Substitutions in a minibinder against a HEAT repeat domain-containing protein

The target was a HEAT repeat domain-containing protein from Cyanophyceae.

Target sequence: MYAISFLSNYQGNQEVISTLTEVAANIAEAPFVRAQALEGIGNKLSHELPENLYQPAVSVVIQGLDDTEAEVRFWSCFAAGALEIKETLPKLQLLAQTDKT

Starting binder sequence: MMTRAEEIAEKFFDMLEGGSLTVEELEEFIEEAFAELRETSDPFERRLLLILLIDVARFKKELRAEEERRRRRRRRR

The two are predicted to dock like this:
Amino acid sequence: MYAISFLSNYQGNQEVISTLTEVAANIAEAPFVRAQALEGIGNKLSHELPENLYQPAVSVVIQGLDDTEAEVRFWSCFAAGALEIKETLPKLQLLAQTDKT
Amino acid sequence: MMTRAEEIAEKFFDMLEGGSLTVEELEEFIEEAFAELRETSDPFERRLLLILLIDVARFKKELRAEEERRRRRRRRR
């Protein structure tokens, strides 16, 4: 019974995070939609993700740091900080110095 | 006239205010939001559906945590 309860929780959150990651990666999505997906990735829903979901989410966050749209860059920075992605720290510091938005 | 995405969101928030949402009902909202997300191309509706998915998943997590706390208190008595 205990394992069934854990599986139900993981399935729901995993499916949501997977969808947010797909939306954030999709250039055909409007910038404000991609930004919303990145905000969602940065929320506590990503807590304790399995590696097969964590790595794709990290990848789209890193890609968003170089997005042409300021809104996407902003929420990518938020997500990178919330996920504590250490390899992005130099980039976040650089963006804080140079990004007017 | 409301879009389908707006109808789903309004139903969720109305039921949330009523204070009677169960984990099963939250899972149904997630499925309904996913179904609509596959159908709509309007970016405003898509954004609303993403907000809904995030909020419902967070509330489901919170509800399970509250149920666990209530079980612990009851067992201690």
């Amino acid at each position: 019974m205990y394992a069934i309860s854990f599986l139900s929780n993981y399935q729901g959150n995993q499916e949501v995070i997977s969808t947010l990651t797909e939306v954030a990666a999709n250039i055909a999505e409007a910038p404000f939609v991609r930004a919303q997906a990145l905000e969602g990735i940065g929320n506590k829903l990503s807590h304790e993700l399995p590696e097969n979901l964590y790595q794709p989410a990290v990848s789209v966050v890193i890609q968003g740091l170089d997005d042409t749209e300021a809104e996407v860059r902003f929420w990518s920075c938020f997500a990178a900080g919330a996920l504590e992605i250490k390899e992005t720290l130099p980039k976040l510091q650089l963006l804080a110095q140079t990004d007017k938005t | 006239m409301m879009t389908r995405a707006e109808e789903i969101a309004e139903k969720f928030f109305d039921m949330l205010e009523g204070g009677s949402l169960t984990v099963e009902e939250l899972e149904e909202f997630i499925e309904e939001a996913f179904a609509e997300l596959r159908e709509t191309s309007d970016p405003f509706e898509r954004r609303l559906l993403l907000i809904l998915l995030i909020d419902v998943a967070r509330f489901k997590k919170e509800l399970r945590a509250e149920e666990e706390r209530r079980r612990r208190r009851r067992r201690r008595r």

All structures and binding outcomes here were predicted by computer, and none was measured.

In the variant with binder substitutions F34Y and L50F, the predicted interaction with the target was greatly weakened. In the starting design, F34 on helix 2 lay against target E15, V16 and T19, and L50 on helix 3 against target V23, Q36 and A37. The variant could not be placed reliably on the target. The larger side chains may have crowded the interface, but neither was tested alone.

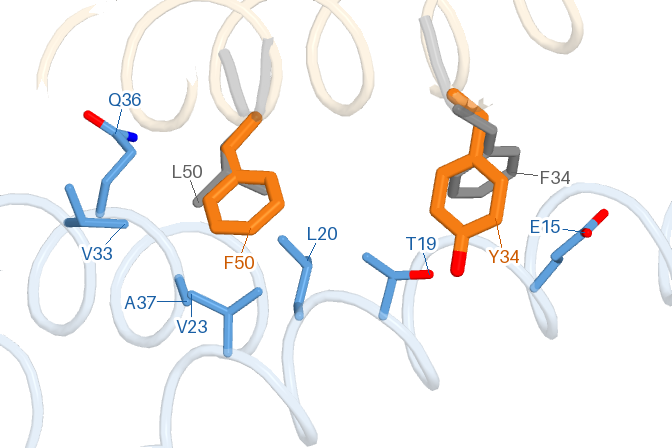
F34Y and L50F laid onto the earlier design's pose near target E15, T19, V23 and Q36, with old side chains gray, new ones orange and target residues blue. Here and below, any dashes link polar atoms that lie close in one sampled model; the discussion ignores those that don't recur across predictions.

The predicted affinity of the R58E and K60R variant came out ahead of the starting design. On binder helix 3, E58 kept the contact R58 had made with target L45 and added a hydrogen bond to target N43, whose amide can donate to a carboxylate. Binder K60 had grazed target S8 and G12, and R60 was similarly peripheral, near target N9, G12 and N13. The new bond was a plausible source of the gain, though the substitutions were not separated. Both were carried forward.

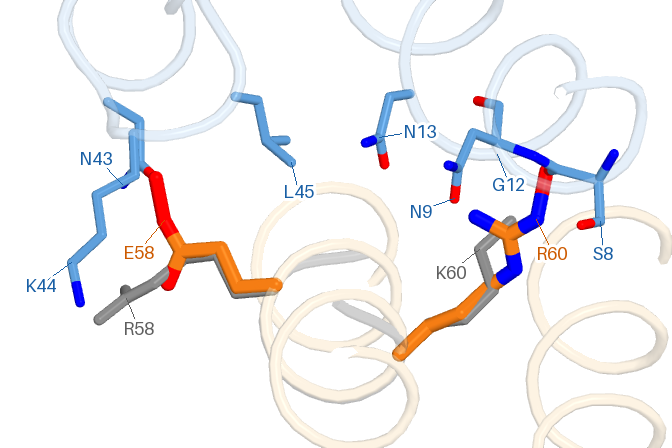
R58E and K60R beside target N9, G12, N43 and L45.

Together, F44D and R47Q appeared inconsequential for predicted binding and were not kept. On binder helix 3, F44 had rested against target F32, which the short, charged D44 hardly reached. Binder Q47 still lay against target F32 and Q36 but lacked the arginine's hydrogen bond to Q36. A contact gained between binder P43 and target A30 may have offset these losses.

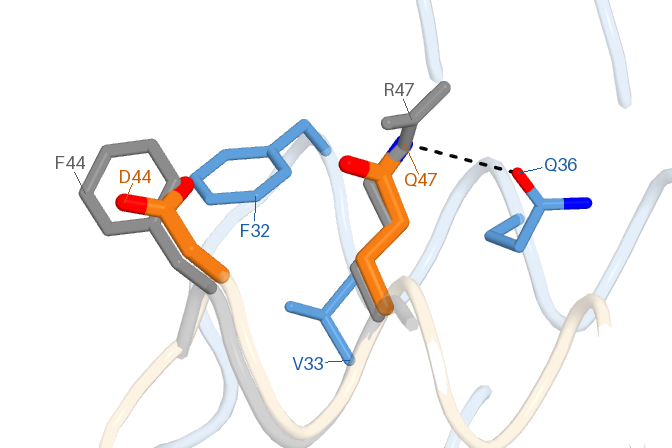
F44D and R47Q beside target F32, V33 and Q36.

The F34L and R60I variant was expected to bind about as tightly as the best design so far, which stayed unchanged. Binder L34 retained target E15 and T19 but lost V16, which binder I30 and A57 now met instead. Binder I60 gave up the arginine's faint contacts, and L50 lost target L20. The packing seemed to have been redistributed, suggesting that position 34 did not need an aromatic ring.

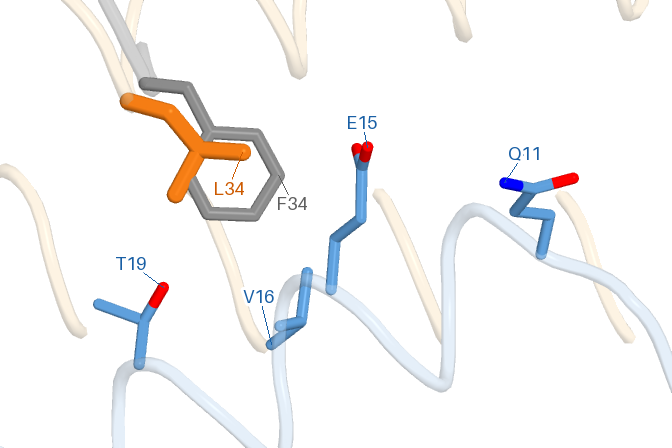
F34L beside target E15, V16 and T19.

With R60H and E62T, the modelled interaction was weakened. On binder helix 3, R60 had brushed target N9, G12 and N13, and E62 had brushed target K44, whereas neither replacement held a contact. The binder shifted, separating its L50 from target L20 and its A57 from target L45. Losing a weak attraction between glutamate and lysine may have contributed, but such marginal contacts did not clearly explain the shift.

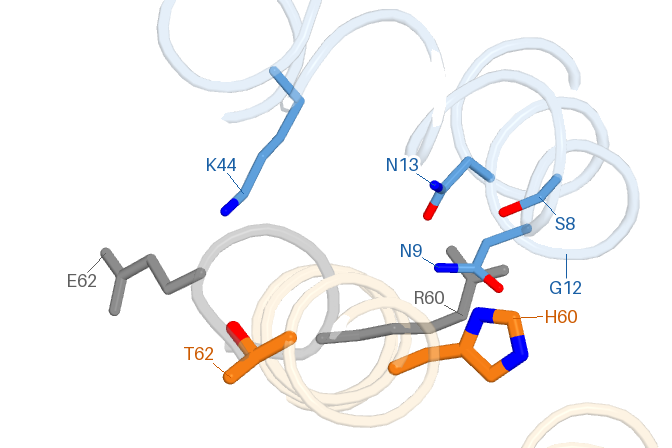
R60H and E62T beside target N9, G12, N13 and K44.

The computed affinity of the R46Y and L53V variant fell far behind the best design so far. On binder helix 3, R46 had formed a salt bridge with E29 in a target loop, and L53 had leaned on target V16. No dependable bound structure emerged for the variant. Tyrosine lacks the positive charge and valine has less reach than leucine, so either substitution could have been responsible.

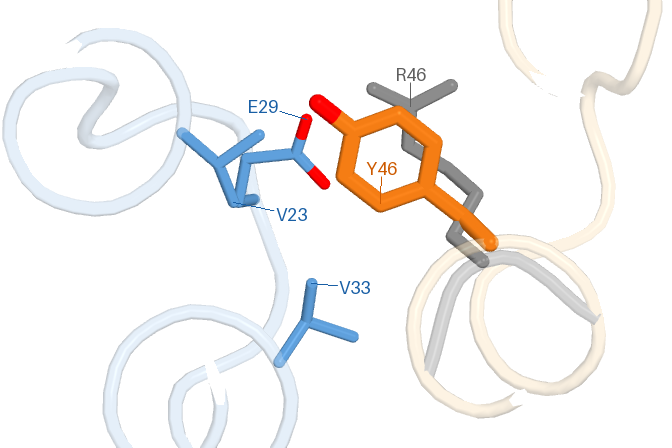
R46Y laid onto the earlier design's pose near target V23, E29 and V33.

F34I with R47Q appeared beneficial to predicted binding, and both were carried forward. Binder I34 touched target E15 but no longer V16 or T19. Binder Q47 preserved the packing against target F32 and Q36 and, this time, the hydrogen bond to Q36, as suits a pair of amides. Binder I30 and A57 gained target V16, while binder L50 exchanged target L20 for V33. The neighboring hydrophobic residues may have seated better, although similar changes had accompanied F34L and R60I without a gain. Neither substitution could be credited alone.

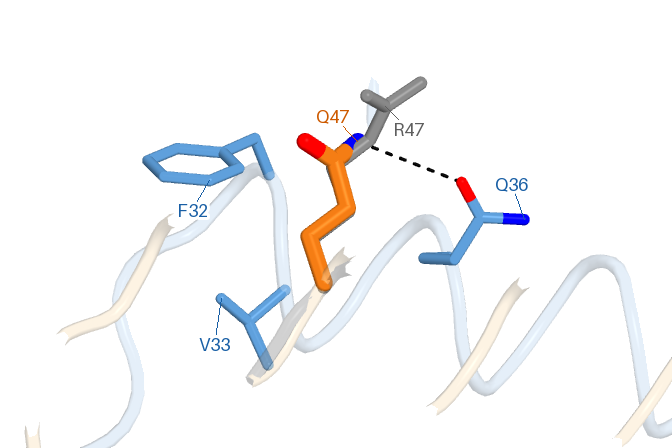
R47Q beside target F32, V33 and Q36.

The L50A variant was expected to bind about as tightly as the best design so far, and leucine was retained. Binder L50 had spanned target V23, V33, Q36 and A37, whereas alanine reached only Q36. Binder Q47 also lost its hydrogen bond and I54 its contact with target L20, while binder A57 gained target N13. The contacts did not explain why so much packing could be spared.

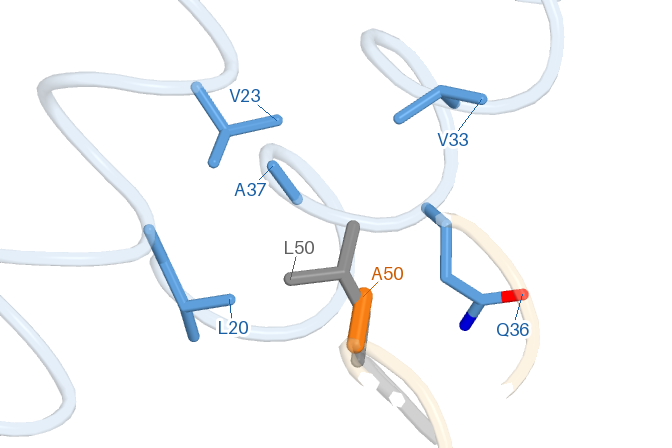
L50A beside target V23, V33, Q36 and A37.

In the E27H and E58F variant, the predicted interaction was weakened. On binder helix 2, E27 had held no lasting contact, and H27 only skimmed target G12 and E15. Binder E58 had been lightly touching target L45, and F58 found no partner. Binder R64 gained a hydrogen bond to target S5, but binder E31 came close to the like-charged target E15. That repulsion, or an aromatic ring left unpacked, may have accounted for the loss.

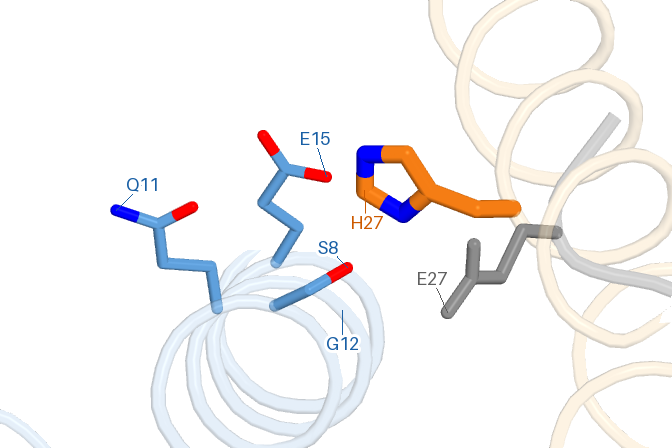
E27H beside target S8, Q11, G12 and E15.

The predicted affinity of the A33G variant came out ahead of the best design so far, and the substitution was carried forward. Neither alanine nor glycine at this position on binder helix 2 made a persistent contact with the target. Elsewhere, binder K61 came to rest against target H47. Removing the methyl group may have let the helices settle differently, but no direct contact explained the gain.

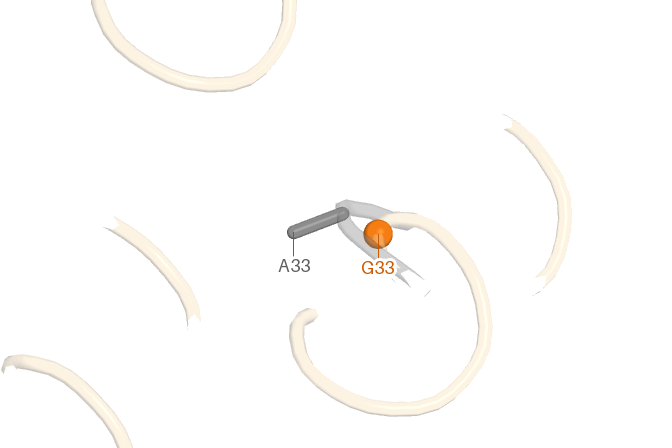
A33G, with no target residue close enough to be drawn.

M15A with I54T appeared detrimental to predicted binding. Position 15, on binder helix 1, had no stable target contact before or after. On helix 3, I54 had sat against target L20 and G40, while T54 met target N43 instead. Binder I30 gained target G12, binder L53 gained target V16, and binder L50 moved from target V33 to L20. The contact between binder K61 and target H47 was lost.

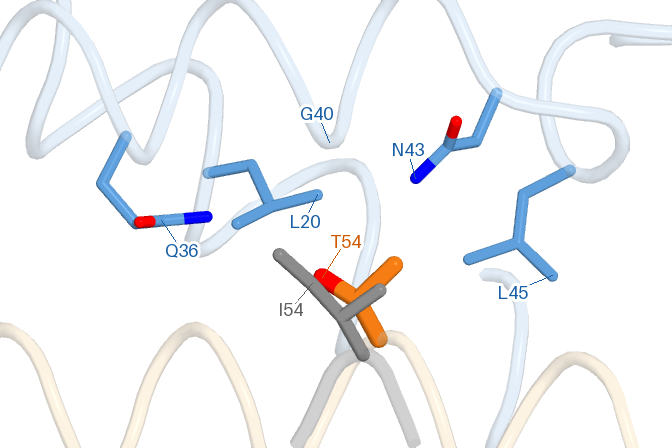
I54T in the variant also carrying M15A, beside target L20, G40 and N43.

The variant with I54T alone was expected to bind more weakly than the best design so far. It reproduced the contact changes of the preceding pair, so M15A was not needed for the loss. Threonine is smaller and more polar than isoleucine, and probably served less well against the nonpolar surface of target L20 and G40.

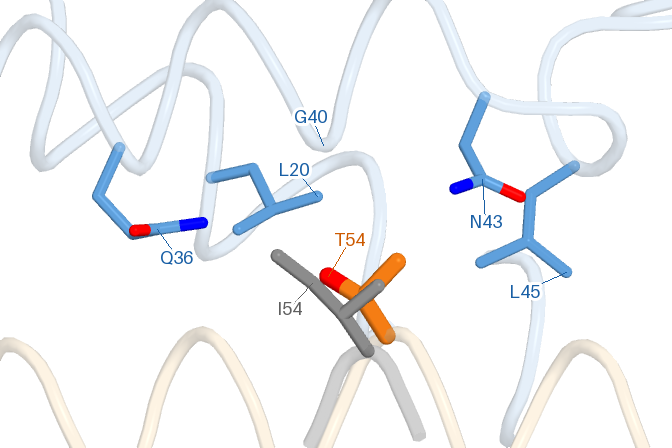
I54T beside target L20, G40 and N43.

In the A57G variant, the modelled interaction was weakened. The methyl group of A57, on binder helix 3, had nestled against target V16 and L45. Glycine only grazed target N13 and L45, and binder K61 again lost target H47. The missing packing, perhaps with a more flexible helix at the interface, was a likely cause.

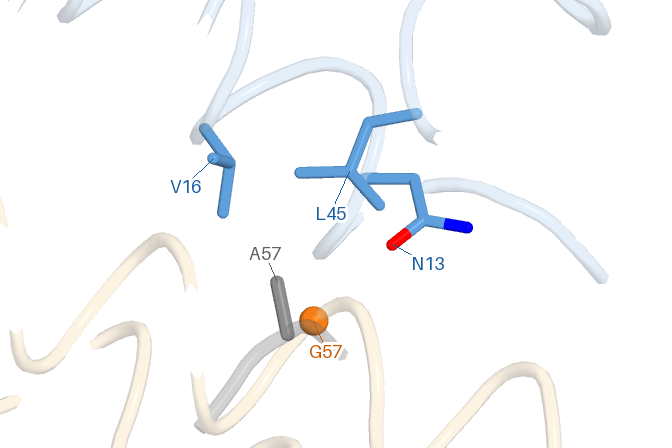
A57G beside target N13, V16 and L45.

The computed affinity of the E31R and L50V variant came out behind the best design so far. On binder helix 2, E31 had lacked a steady partner, and R31 scarcely reached target E15 despite their opposite charges. Binder V50 kept target Q36 and A37 but lost V23 and V33. Binder I34 and R46 gained packing with target T19 and E29, respectively, while binder K61 lost target H47. Since alanine had been tolerated at position 50, smaller size alone was a poor explanation. Valine's branching, which is less favorable in helices, or E31R could have mattered.

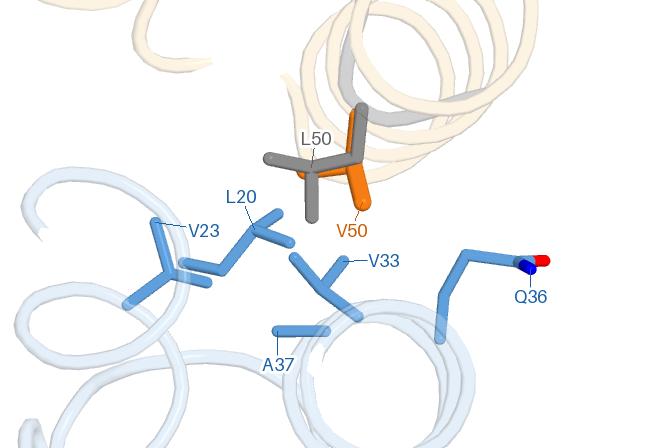
L50V in the variant also carrying E31R, beside target V23, V33, Q36 and A37.

F44D with L50V appeared detrimental to predicted binding. Binder D44 largely let go of target F32, and binder V50 held only target Q36. Binder P43 and R46 gained packing with target A30 and E29, respectively, and binder K61 lost target H47. F44D had been tolerated alongside R47Q in an earlier design, which cast suspicion on valine, although L50V was never tested alone.

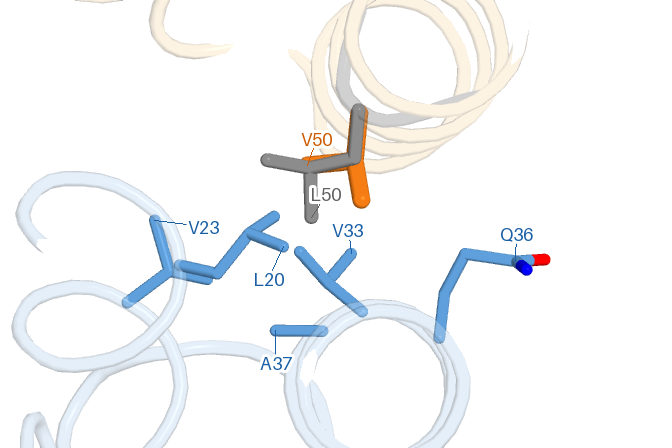
L50V in the variant also carrying F44D, beside target V23, V33, Q36 and A37.

The I54T and A57G variant was expected to bind far more weakly than the best design so far. The packing of binder I54 on target L20 and G40, and of binder A57 on target V16 and L45, gave way to backbone hydrogen bonds with target K44. Binder T54 and E58 also leaned on that lysine, and binder L50 traded target V33 for L20. Binder K61 lost both its hydrogen bond to the target K44 backbone and its contact with H47. Each substitution had been unfavorable alone, and the new polar contacts apparently could not replace the nonpolar ones.

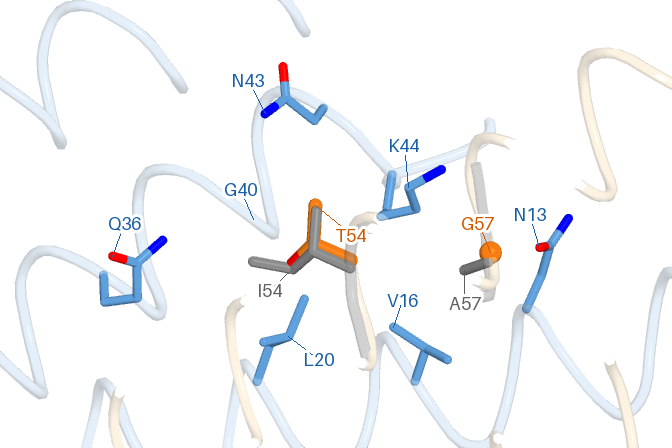
I54T and A57G beside target V16, L20, G40 and K44.

The best design overall carried A33G, F34I, R47Q, R58E and K60R. It was predicted to bind far better than the starting design, with a confidently modelled interface.

Final binder sequence: MMTRAEEIAEKFFDMLEGGSLTVEELEEFIEEGIAELRETSDPFERQLLLILLIDVAEFRKELRAEEERRRRRRRRR

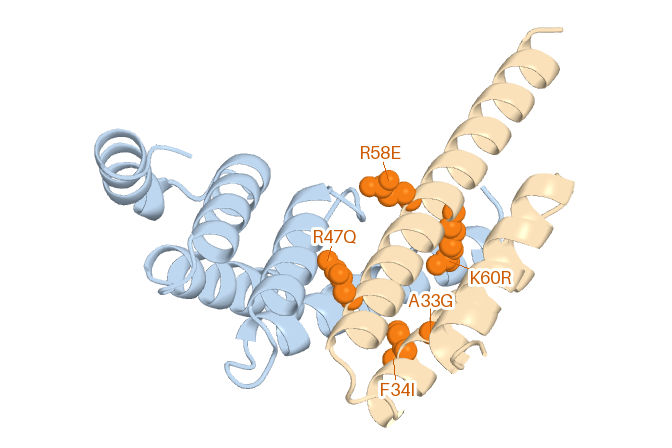
The final complex, with the target pale blue, the binder pale orange and side chains that differ from the start shown as orange spheres.

The predictions favored a binder that met this target mainly through helix 3, with nonpolar side chains at its center. The clearest evidence supported isoleucine at binder position 54, against target L20 and G40, and alanine at 57, against target V16 and L45. Binder L50 covered target V23, V33, Q36 and A37, although alanine did about as well. On helix 2, binder I30 and I34 met target V16 and E15, respectively, and glycine was favored over alanine at 33 without a steady contact of its own.

Around that center, the favored design paired binder R46 with target E29 in a salt bridge, and made hydrogen bonds from binder Q47 to target Q36 and from binder E58 to target N43. Binder P43 and F44 lay against target F32, and binder I51 against target Q36. The long basic side chains of binder R60 and R64 reached the region of target N9, while binder K61 reached target K44 and H47. These preferences were less certain, resting on paired substitutions or on modelled contacts alone. The predictions argued against I54T and A57G, especially together, and strongly against the pairs F34Y with L50F and R46Y with L53V. They also disfavored R60H with E62T, E27H with E58F, and both variants containing L50V.